Scientist: The target is a DUF309 domain-containing protein from Jeotgalicoccus: MHNTLLHHFYNMLIIEQDYFECHEIMEDAWKSKGTFTKMDKEVFLVLIATAEYHYRRDNLNGAKRSYIRALNIFHSHPFNLNSIGLKESFIDLIGERIKEIDDAPFKPLSYPIIDSVFNALYEASDFDSITEFESYLNEIHIKNHETVHRHKIRDRTDVIEERLMALNRKKRD

The starting nanobody, numbered sequentially, is: QVQLVETGGGLVQPGGSLRLSCTASGFTVDDYSMTWYRQAPGKQRELVAVIKAITDETNYTDSVRGRFTISRDNTKNMVYLQMNSLKPEDTAVYYCNVDRSNSWGQGTQVTVSS

A model of the two together, with the target as the first chain:
């Protein structure tokens, strides 16, 4: 998996908490492969983001199904978690989240990201100190209303047309 | 080659129903997020409905939620849009699309008029 793509995914997952964009990023990565299946590591990441989306919206059954399906991919078609930017503890973390989901309100996961992902997120941030950035990541909570309702259908025509028009650089931004 | 052919449009009275079909060739619809767009005269093309790859989750623009249903039939490699409780503002040319593709079919005209 390309490091730039993976860093963008974790910026959307952790910092922006934009789970719709997380799906788009990993779906594109999944289909850019020569061969792809519904058991691939990219599908694992889509399902984690989808589960977080459902949990945040209090759809606990949808969240559990997505987490369980992600775990089934890992257990039946194991892959190196470091290759998707995560430490090995992540699998146990998801297992515990499934056990607790009916009894706890949503709180974003503290993802056990590898050092290269952490550094990329820090370098892209406005923080001047690694210690402050670490504290921010440990305390990051539910984003505002705009992020939560982003799962509503986006007019992808407008997005595609905006991207084509944005080939012209925005002036003074 | 990627091709998308939309059928099933027509003239219908307000409150009526139509089922649009999209025949896809050159790719497997099960592997992609599939979308329906519509374009009314003089307006930009707008997204109507999506069925997501991998999760099969569906979503709709607010003006059609509860009235329209997107689905797919992987054995026939087709995508559908069931449109119920049609309103005059649903009048448009409807297009199906594979996610982020610049491949467009001719579309199918839906006209809702009393």
């Amino acid at each position: 998996m390309h490091n730039t793509l993976l860093h963008h995914f974790y910026n959307m997952l952790i910092i922006e908490q934009d789970y719709f964009e997380c799906h788009e990023i990993m779906e594109d990565a999944w289909k850019s492969k020569g061969t792809f299946t519904k058991m691939d590591k990219e599908v694992f990441l889509v399902l984690i983001a989808t589960a977080e989306y459902h949990y945040r919206r209090d759809n606990l059954n949808g969240a559990k199904r997505s987490y369980i399906r992600a775990l089934n991919i890992f257990h039946s078609h194991p892959f190196n978690l470091n290759s998707i930017g995560l430490k090995e503890s992540f699998i146990d973390l998801i297992g515990e989240r499934i056990k607790e989901i009916d009894d706890a309100p949503f709180k974003p996961l503290s993802y056990p990201i590898i050092d290269s992902v952490f550094n990329a997120l820090y370098e892209a941030s406005d923080f001047d100190s690694i210690t402050e950035f670490e504290s921010y990541l440990n305390e990051i909570h539910i984003k505002n209303h705009e992020t939560v309702h982003r799962h509503k259908i986006r007019d992808r025509t407008d997005v595609i047309e905006e991207r084509l028009m944005a080939l012209n650089r925005k002036k003074r931004d | 080659q990627v091709q998308l052919v939309e059928t099933g449009g027509g003239l219908v009275q307000p409150g009526g129903s139509l089922r649009l079909s999209c025949t896809a060739s050159g790719f497997t619809v099960d592997d992609y997020s599939m979308t329906w767009y519509r374009q009314a005269p003089g307006k930009q093309r707008e997204l109507v409905a999506v069925i997501k790859a991998i999760t099969d989750e569906t979503n709709y623009t607010d003006s059609v939620r509860g009235r329209f249903t997107i689905s797919r039939d992987n054995t026939k490699n087709m995508v559908y849009l069931q449109m119920n409780s049609l309103k005059p503002e649903d009048t448009a040319v409807y297009y199906c699309n594979v996610d982020r593709s610049n491949s467009w079919g001719q579309g199918t005209q839906v006209t809702v008029s009393s």

Colleague: The structures and binding effects here are model predictions, so experiments might show something different.

Scientist: Is A53I+D99G an improvement over the starting design?

Colleague: No, it's predicted to be a large step backward. Binder A53 in CDR2 makes a backbone hydrogen bond to target H23, while D99 in CDR3 sits near the like-charged target E27. Glycine removes that charge, but the mutant can't be placed reliably, and neither substitution can be blamed alone.

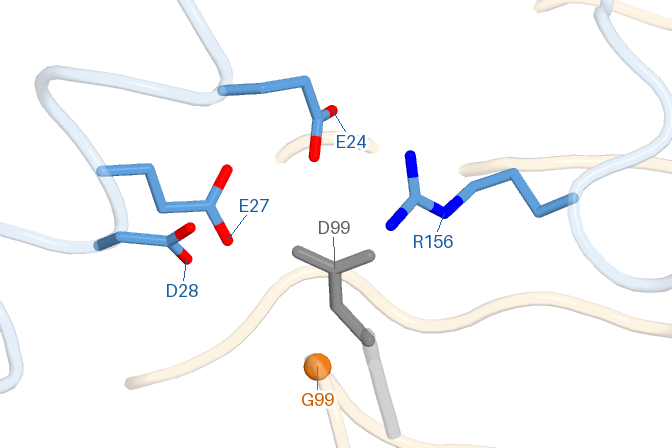
D99G overlaid on the earlier pose near target E24, E27, D28 and R156, with the old side chain gray, the new one orange and target residues blue. Dashes in these pictures mark polar contacts in a single prediction; the discussion ignores those that don't recur across predictions.

Scientist: Categorise Y32V+R100F: affinity-enhancing, reducing or neutral?

Colleague: Strongly affinity-reducing, by prediction. Binder Y32 in CDR1 rests against target K31, and R100 in CDR3 forms a salt bridge with target D28, though it also lies near the target's positive R156. Valine has less reach and phenylalanine no charge, so either could explain why no convincing pose emerges.

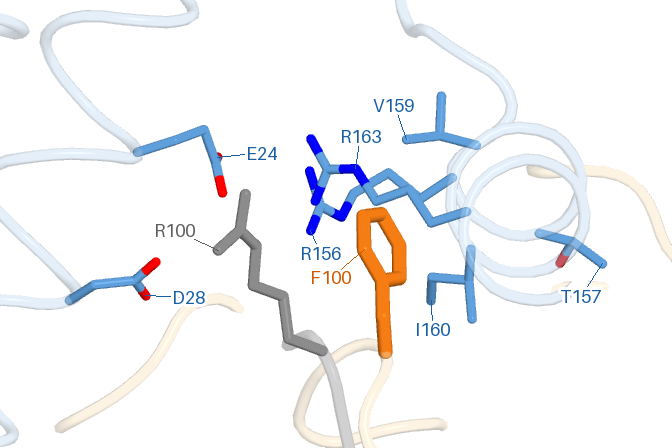
R100F overlaid on the earlier pose near target E24, D28 and R156.

Scientist: Tell me whether I54Q leaves binding better or worse.

Colleague: Much worse, as modelled, with no dependable pose. Binder I54 in CDR2 nestles among target W30, V43, V46 and L47, and its backbone hydrogen-bonds to target R69. That hydrophobic patch probably offers little to repay a glutamine amide for shedding its water.

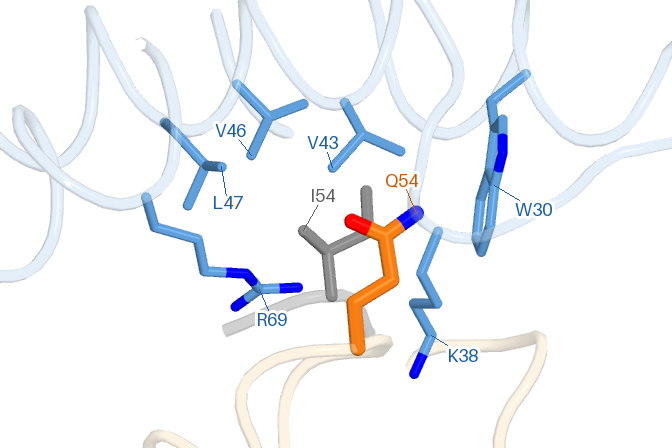
I54Q overlaid on the earlier pose among target W30, V43, V46 and L47.

Scientist: If K52G+R100G were built, would it beat the current lead?

Colleague: Probably not; it's expected to fall far short. Binder K52 in CDR2 lies against target H23 and forms salt bridges with E24 and E27, while binder R100 pairs with target D28. Glycines strip both positive charges from opposite this acidic helix, plausibly why the placement becomes uncertain.

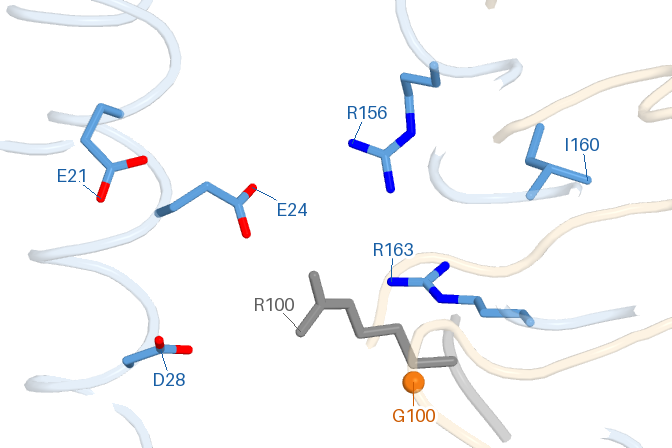
R100G near target E24, D28 and R156.

Scientist: Does Y32F tend to improve or spoil binding?

Colleague: It's predicted to spoil it badly. The binder's ring that lay against target K31 loses only its hydroxyl, yet no trustworthy pose remains. Tyrosine itself seems to matter, although the contacts don't show why.

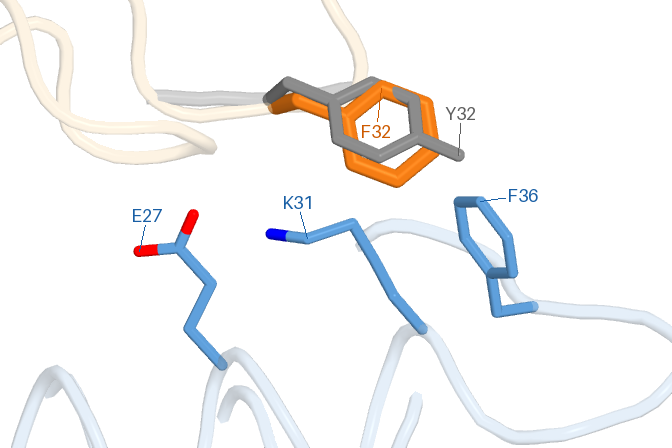
Y32F overlaid on the earlier pose near target E27, K31 and F36.

Scientist: Is D30Y+D99E an improvement?

Colleague: No, a predicted step backward, with the pose unresolved. Tyrosine can't keep the salt bridge from binder D30 in CDR1 to target K38, and glutamate at 99 retains the negative charge that sat near target E27. Either could contribute.

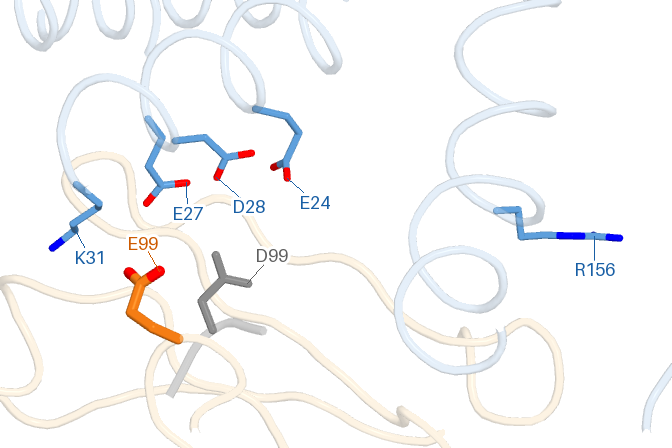
D99E near target E27, D28 and K31.

Scientist: How would you categorise Y32I+I54N?

Colleague: Sharply affinity-reducing in the model, with no reliable placement. The binder gives up its ring against target K31 and turns polar where it met target W30, V43 and V46. That echoes Y32F and I54Q, though the effects can't be separated here.

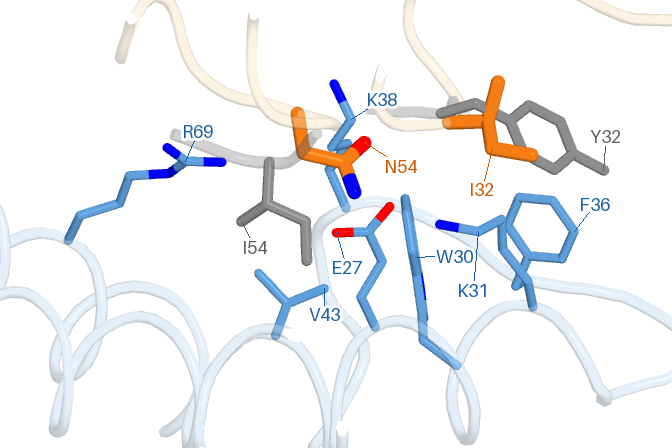
Y32I+I54N overlaid on the earlier pose near target W30, K31 and V43.

Scientist: Better or worse with Y32L+T55S?

Colleague: Worse, the prediction says. Besides replacing the tyrosine beside target K31, it removes a methyl from binder T55, the CDR2 residue touching target H23 and T50. Packing may suffer at either site, but the pose is too uncertain to tell.

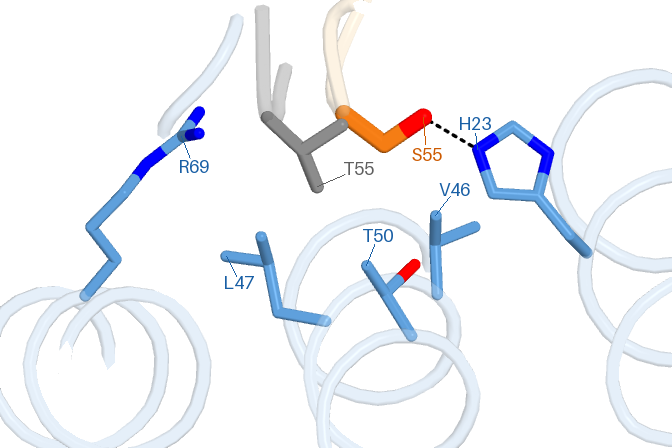
T55S near target H23, V46 and T50.

Scientist: Would D30Q+Y32D beat the current lead?

Colleague: Probably not; it's computed to trail far behind. Glutamine neutralises the binder's partner for target K38, and aspartate replaces the ring beside target K31. An acid next to that lysine sounds attractive, but no credible pose supports the pairing.

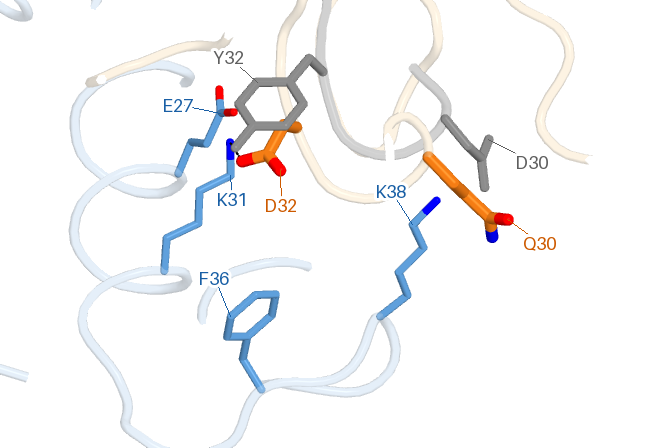
D30Q+Y32D near target K31, F36 and K38.

Scientist: Does D30G+D31T improve or spoil binding?

Colleague: It's expected to spoil it severely, leaving the pose in doubt. Binder D30 pairs with target K38, while its CDR1 neighbour D31 only grazes target W30, K31, F36 and K38. Removing both acids near those lysines may cost electrostatic attraction.

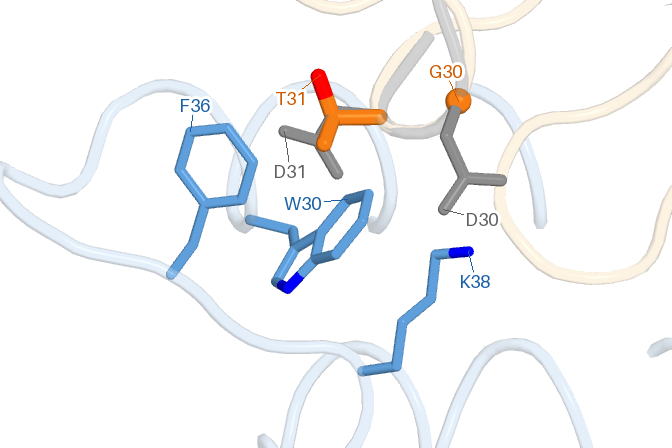
D30G+D31T overlaid on the earlier pose near target W30, F36 and K38.

Scientist: Is E57L an improvement over the current lead?

Colleague: Yes, a large predicted improvement, and it becomes the current lead. Binder E57 in CDR2 hydrogen-bonded to target H54; leucine instead settles against target F20, H23, T50 and Y53. Covering that largely aromatic surface is probably worth more than the hydrogen bond. The pose shifts too: binder K52 reaches target F20, binder T55 hydrogen-bonds to target H23, and binder N102 touches target T157.

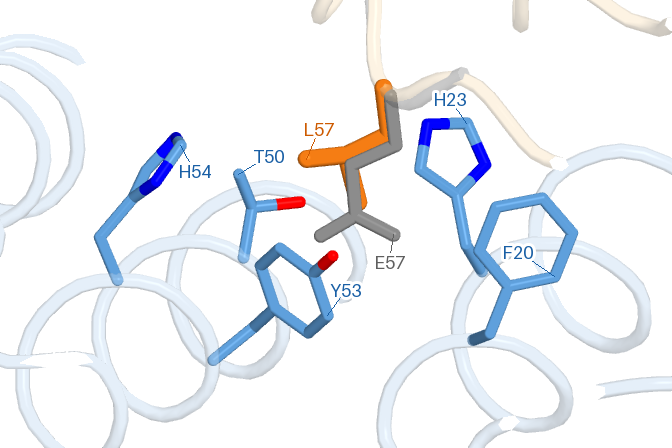
E57L near target F20, H23, T50, Y53 and H54, with the old binder overlaid on the new pose.

Scientist: Categorise D31G+T55V, made on that lead.

Colleague: Heavily affinity-reducing, as computed. In the current lead, binder D31 has a salt bridge to target K38; glycine loses it, keeping only the backbone hydrogen bond to target K31. Valine at 55 still touches target T50 but, lacking a hydroxyl, loses the hydrogen bond to H23, along with the packing there. The binder shifts, its I54 leaving target V46 and its L57 leaving target T50. Both polar losses could matter.

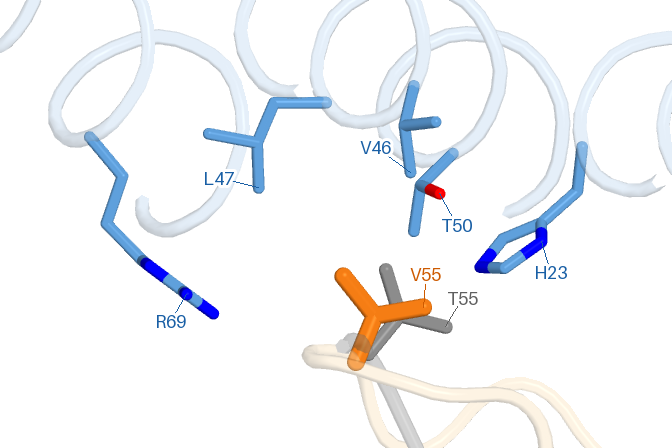
T55V near target H23, V46 and T50.

Scientist: Does L57Y leave binding better or worse?

Colleague: Far worse, by prediction. Tyrosine keeps target F20, H23 and Y53, adds Y19 and hydrogen-bonds to the F20 backbone, while binder D56 gains polar contacts with target H54 and R65. However, position 57 leaves target T50, and binder I54 and N102 lose target V46 and T157. Perhaps the ring is too bulky to seat as leucine does; new contacts needn't mean a better fit.

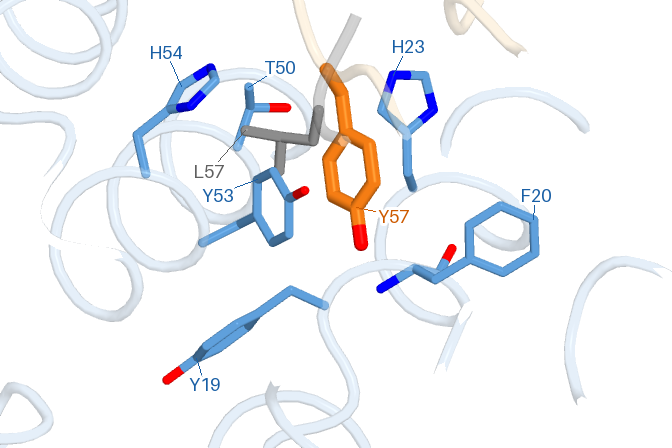
L57Y near target Y19, F20, H23, T50 and Y53.

Scientist: If D31P were built, would it come out ahead?

Colleague: Probably not; it's modelled to fall short. Proline keeps the backbone hydrogen bond to target K31 and leans on target W30 and F36, but surrenders the salt bridge to K38. The pose moves, and binder N102 leaves target T157. The added packing apparently doesn't replace the charge.

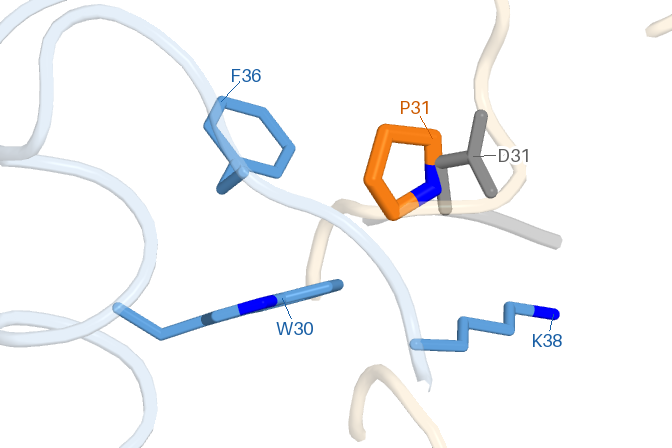
D31P near target W30, F36 and K38.

Scientist: Does S101I tend to improve or spoil binding?

Colleague: It's predicted to spoil it greatly. Binder S101 in CDR3 just brushes target T157, I160 and L164. Isoleucine looks suited to those neighbours, yet the mutant has no dependable pose. Crowding is possible, but the contacts don't settle it.

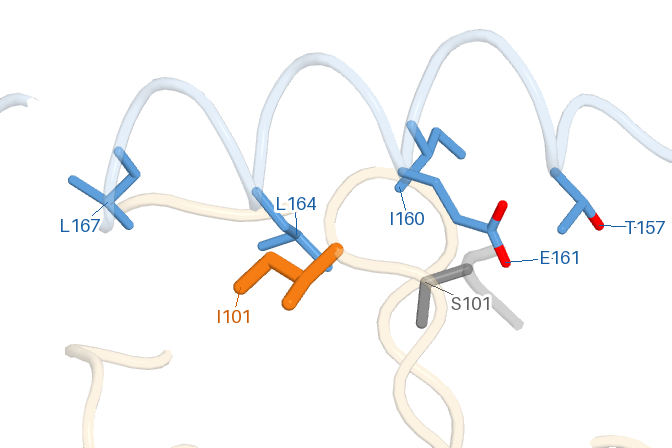
S101I overlaid on the earlier pose near target T157, I160 and L164.

Scientist: Is S33D an improvement?

Colleague: No, the model makes it a step backward. Binder S33 in CDR1 hydrogen-bonds to target E27, whereas aspartate sets a like charge beside it. In the shifted pose, binder D33 and D99 form salt bridges with target R163, but D99 loses its bridge to target K31. Repulsion from E27 may outweigh the gains.

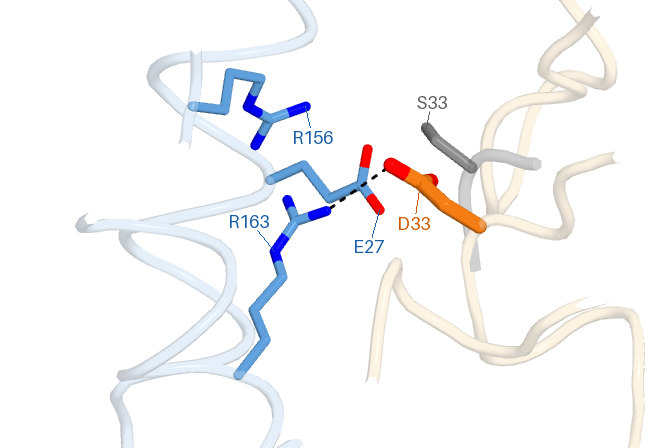
S33D near target E27, R156 and R163.

Scientist: Which category fits A53V+I54L?

Colleague: Affinity-enhancing, by prediction, so it becomes the current lead, with L57 retained. Binder V53 keeps the backbone hydrogen bond to target H23 and adds packing against E27 and W30. Binder L54 preserves the contacts with target W30, V43, V46 and R69, and also reaches K38. Snugger hydrophobic packing seems to outweigh binder D99 and N102 losing target K31 and T157, though neither substitution can take sole credit.

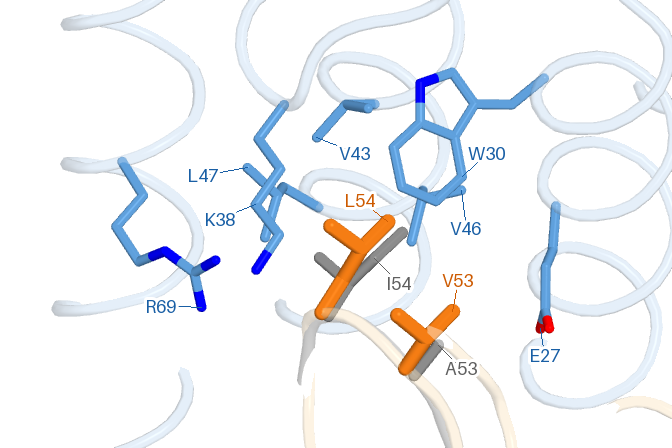
A53V+I54L near target E27, W30, K38, V43 and V46.

Scientist: Better or worse with D31F+N59G?

Colleague: Worse, as predicted. Phenylalanine lies against target W30, F36 and K38 and keeps the backbone bond to K31, but forfeits the salt bridge. Binder N59 in CDR2 touches target F20 and hydrogen-bonds to the H151 backbone; glycine merely skims target H149. Either loss could be responsible.

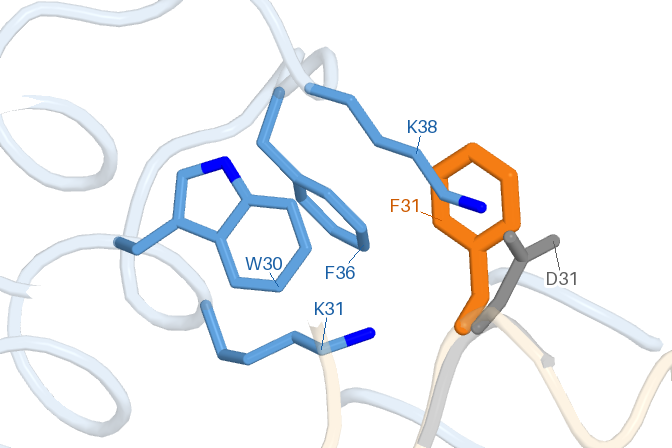
D31F near target W30, K31, F36 and K38, with the old binder overlaid on the new pose.

Scientist: Which design is best overall?

Colleague: The one carrying A53V+I54L+E57L, predicted to bind far better than the start, with moderate confidence in its interface: QVQLVETGGGLVQPGGSLRLSCTASGFTVDDYSMTWYRQAPGKQRELVAVIKVLTDLTNYTDSVRGRFTISRDNTKNMVYLQMNSLKPEDTAVYYCNVDRSNSWGQGTQVTVSS

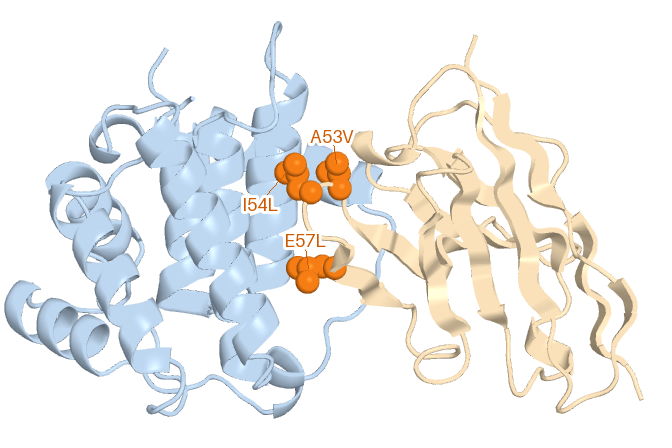
The final complex, with the target pale blue, the binder pale orange and side chains differing from the start as orange spheres.

Scientist: So what does this target want from a binder?

Colleague: The predictions favor moderately sized hydrophobic side chains in CDR2. Leucine at 57, against target F20, T50 and Y53, has the clearest support. Valine at 53 and leucine at 54 together cover the patch around target W30, while framework L47 and V50 meet target I153.

Around them, the predictions favor keeping binder K52 and R100 opposite target E24, E27 and D28, and binder D30 and D31 opposite target K38. Binder S33, T55 and N59 supply hydrogen bonds to target E27, H23 and H151, and binder Y32 rests on target K31. Apart from D31, Y32 and S33, support for these comes only from paired substitutions.

They argue against polar amides at 54, glutamate or tyrosine at 57, aspartate at 33, isoleucine at 101, replacing Y32, and trading the charge at 31 for extra packing.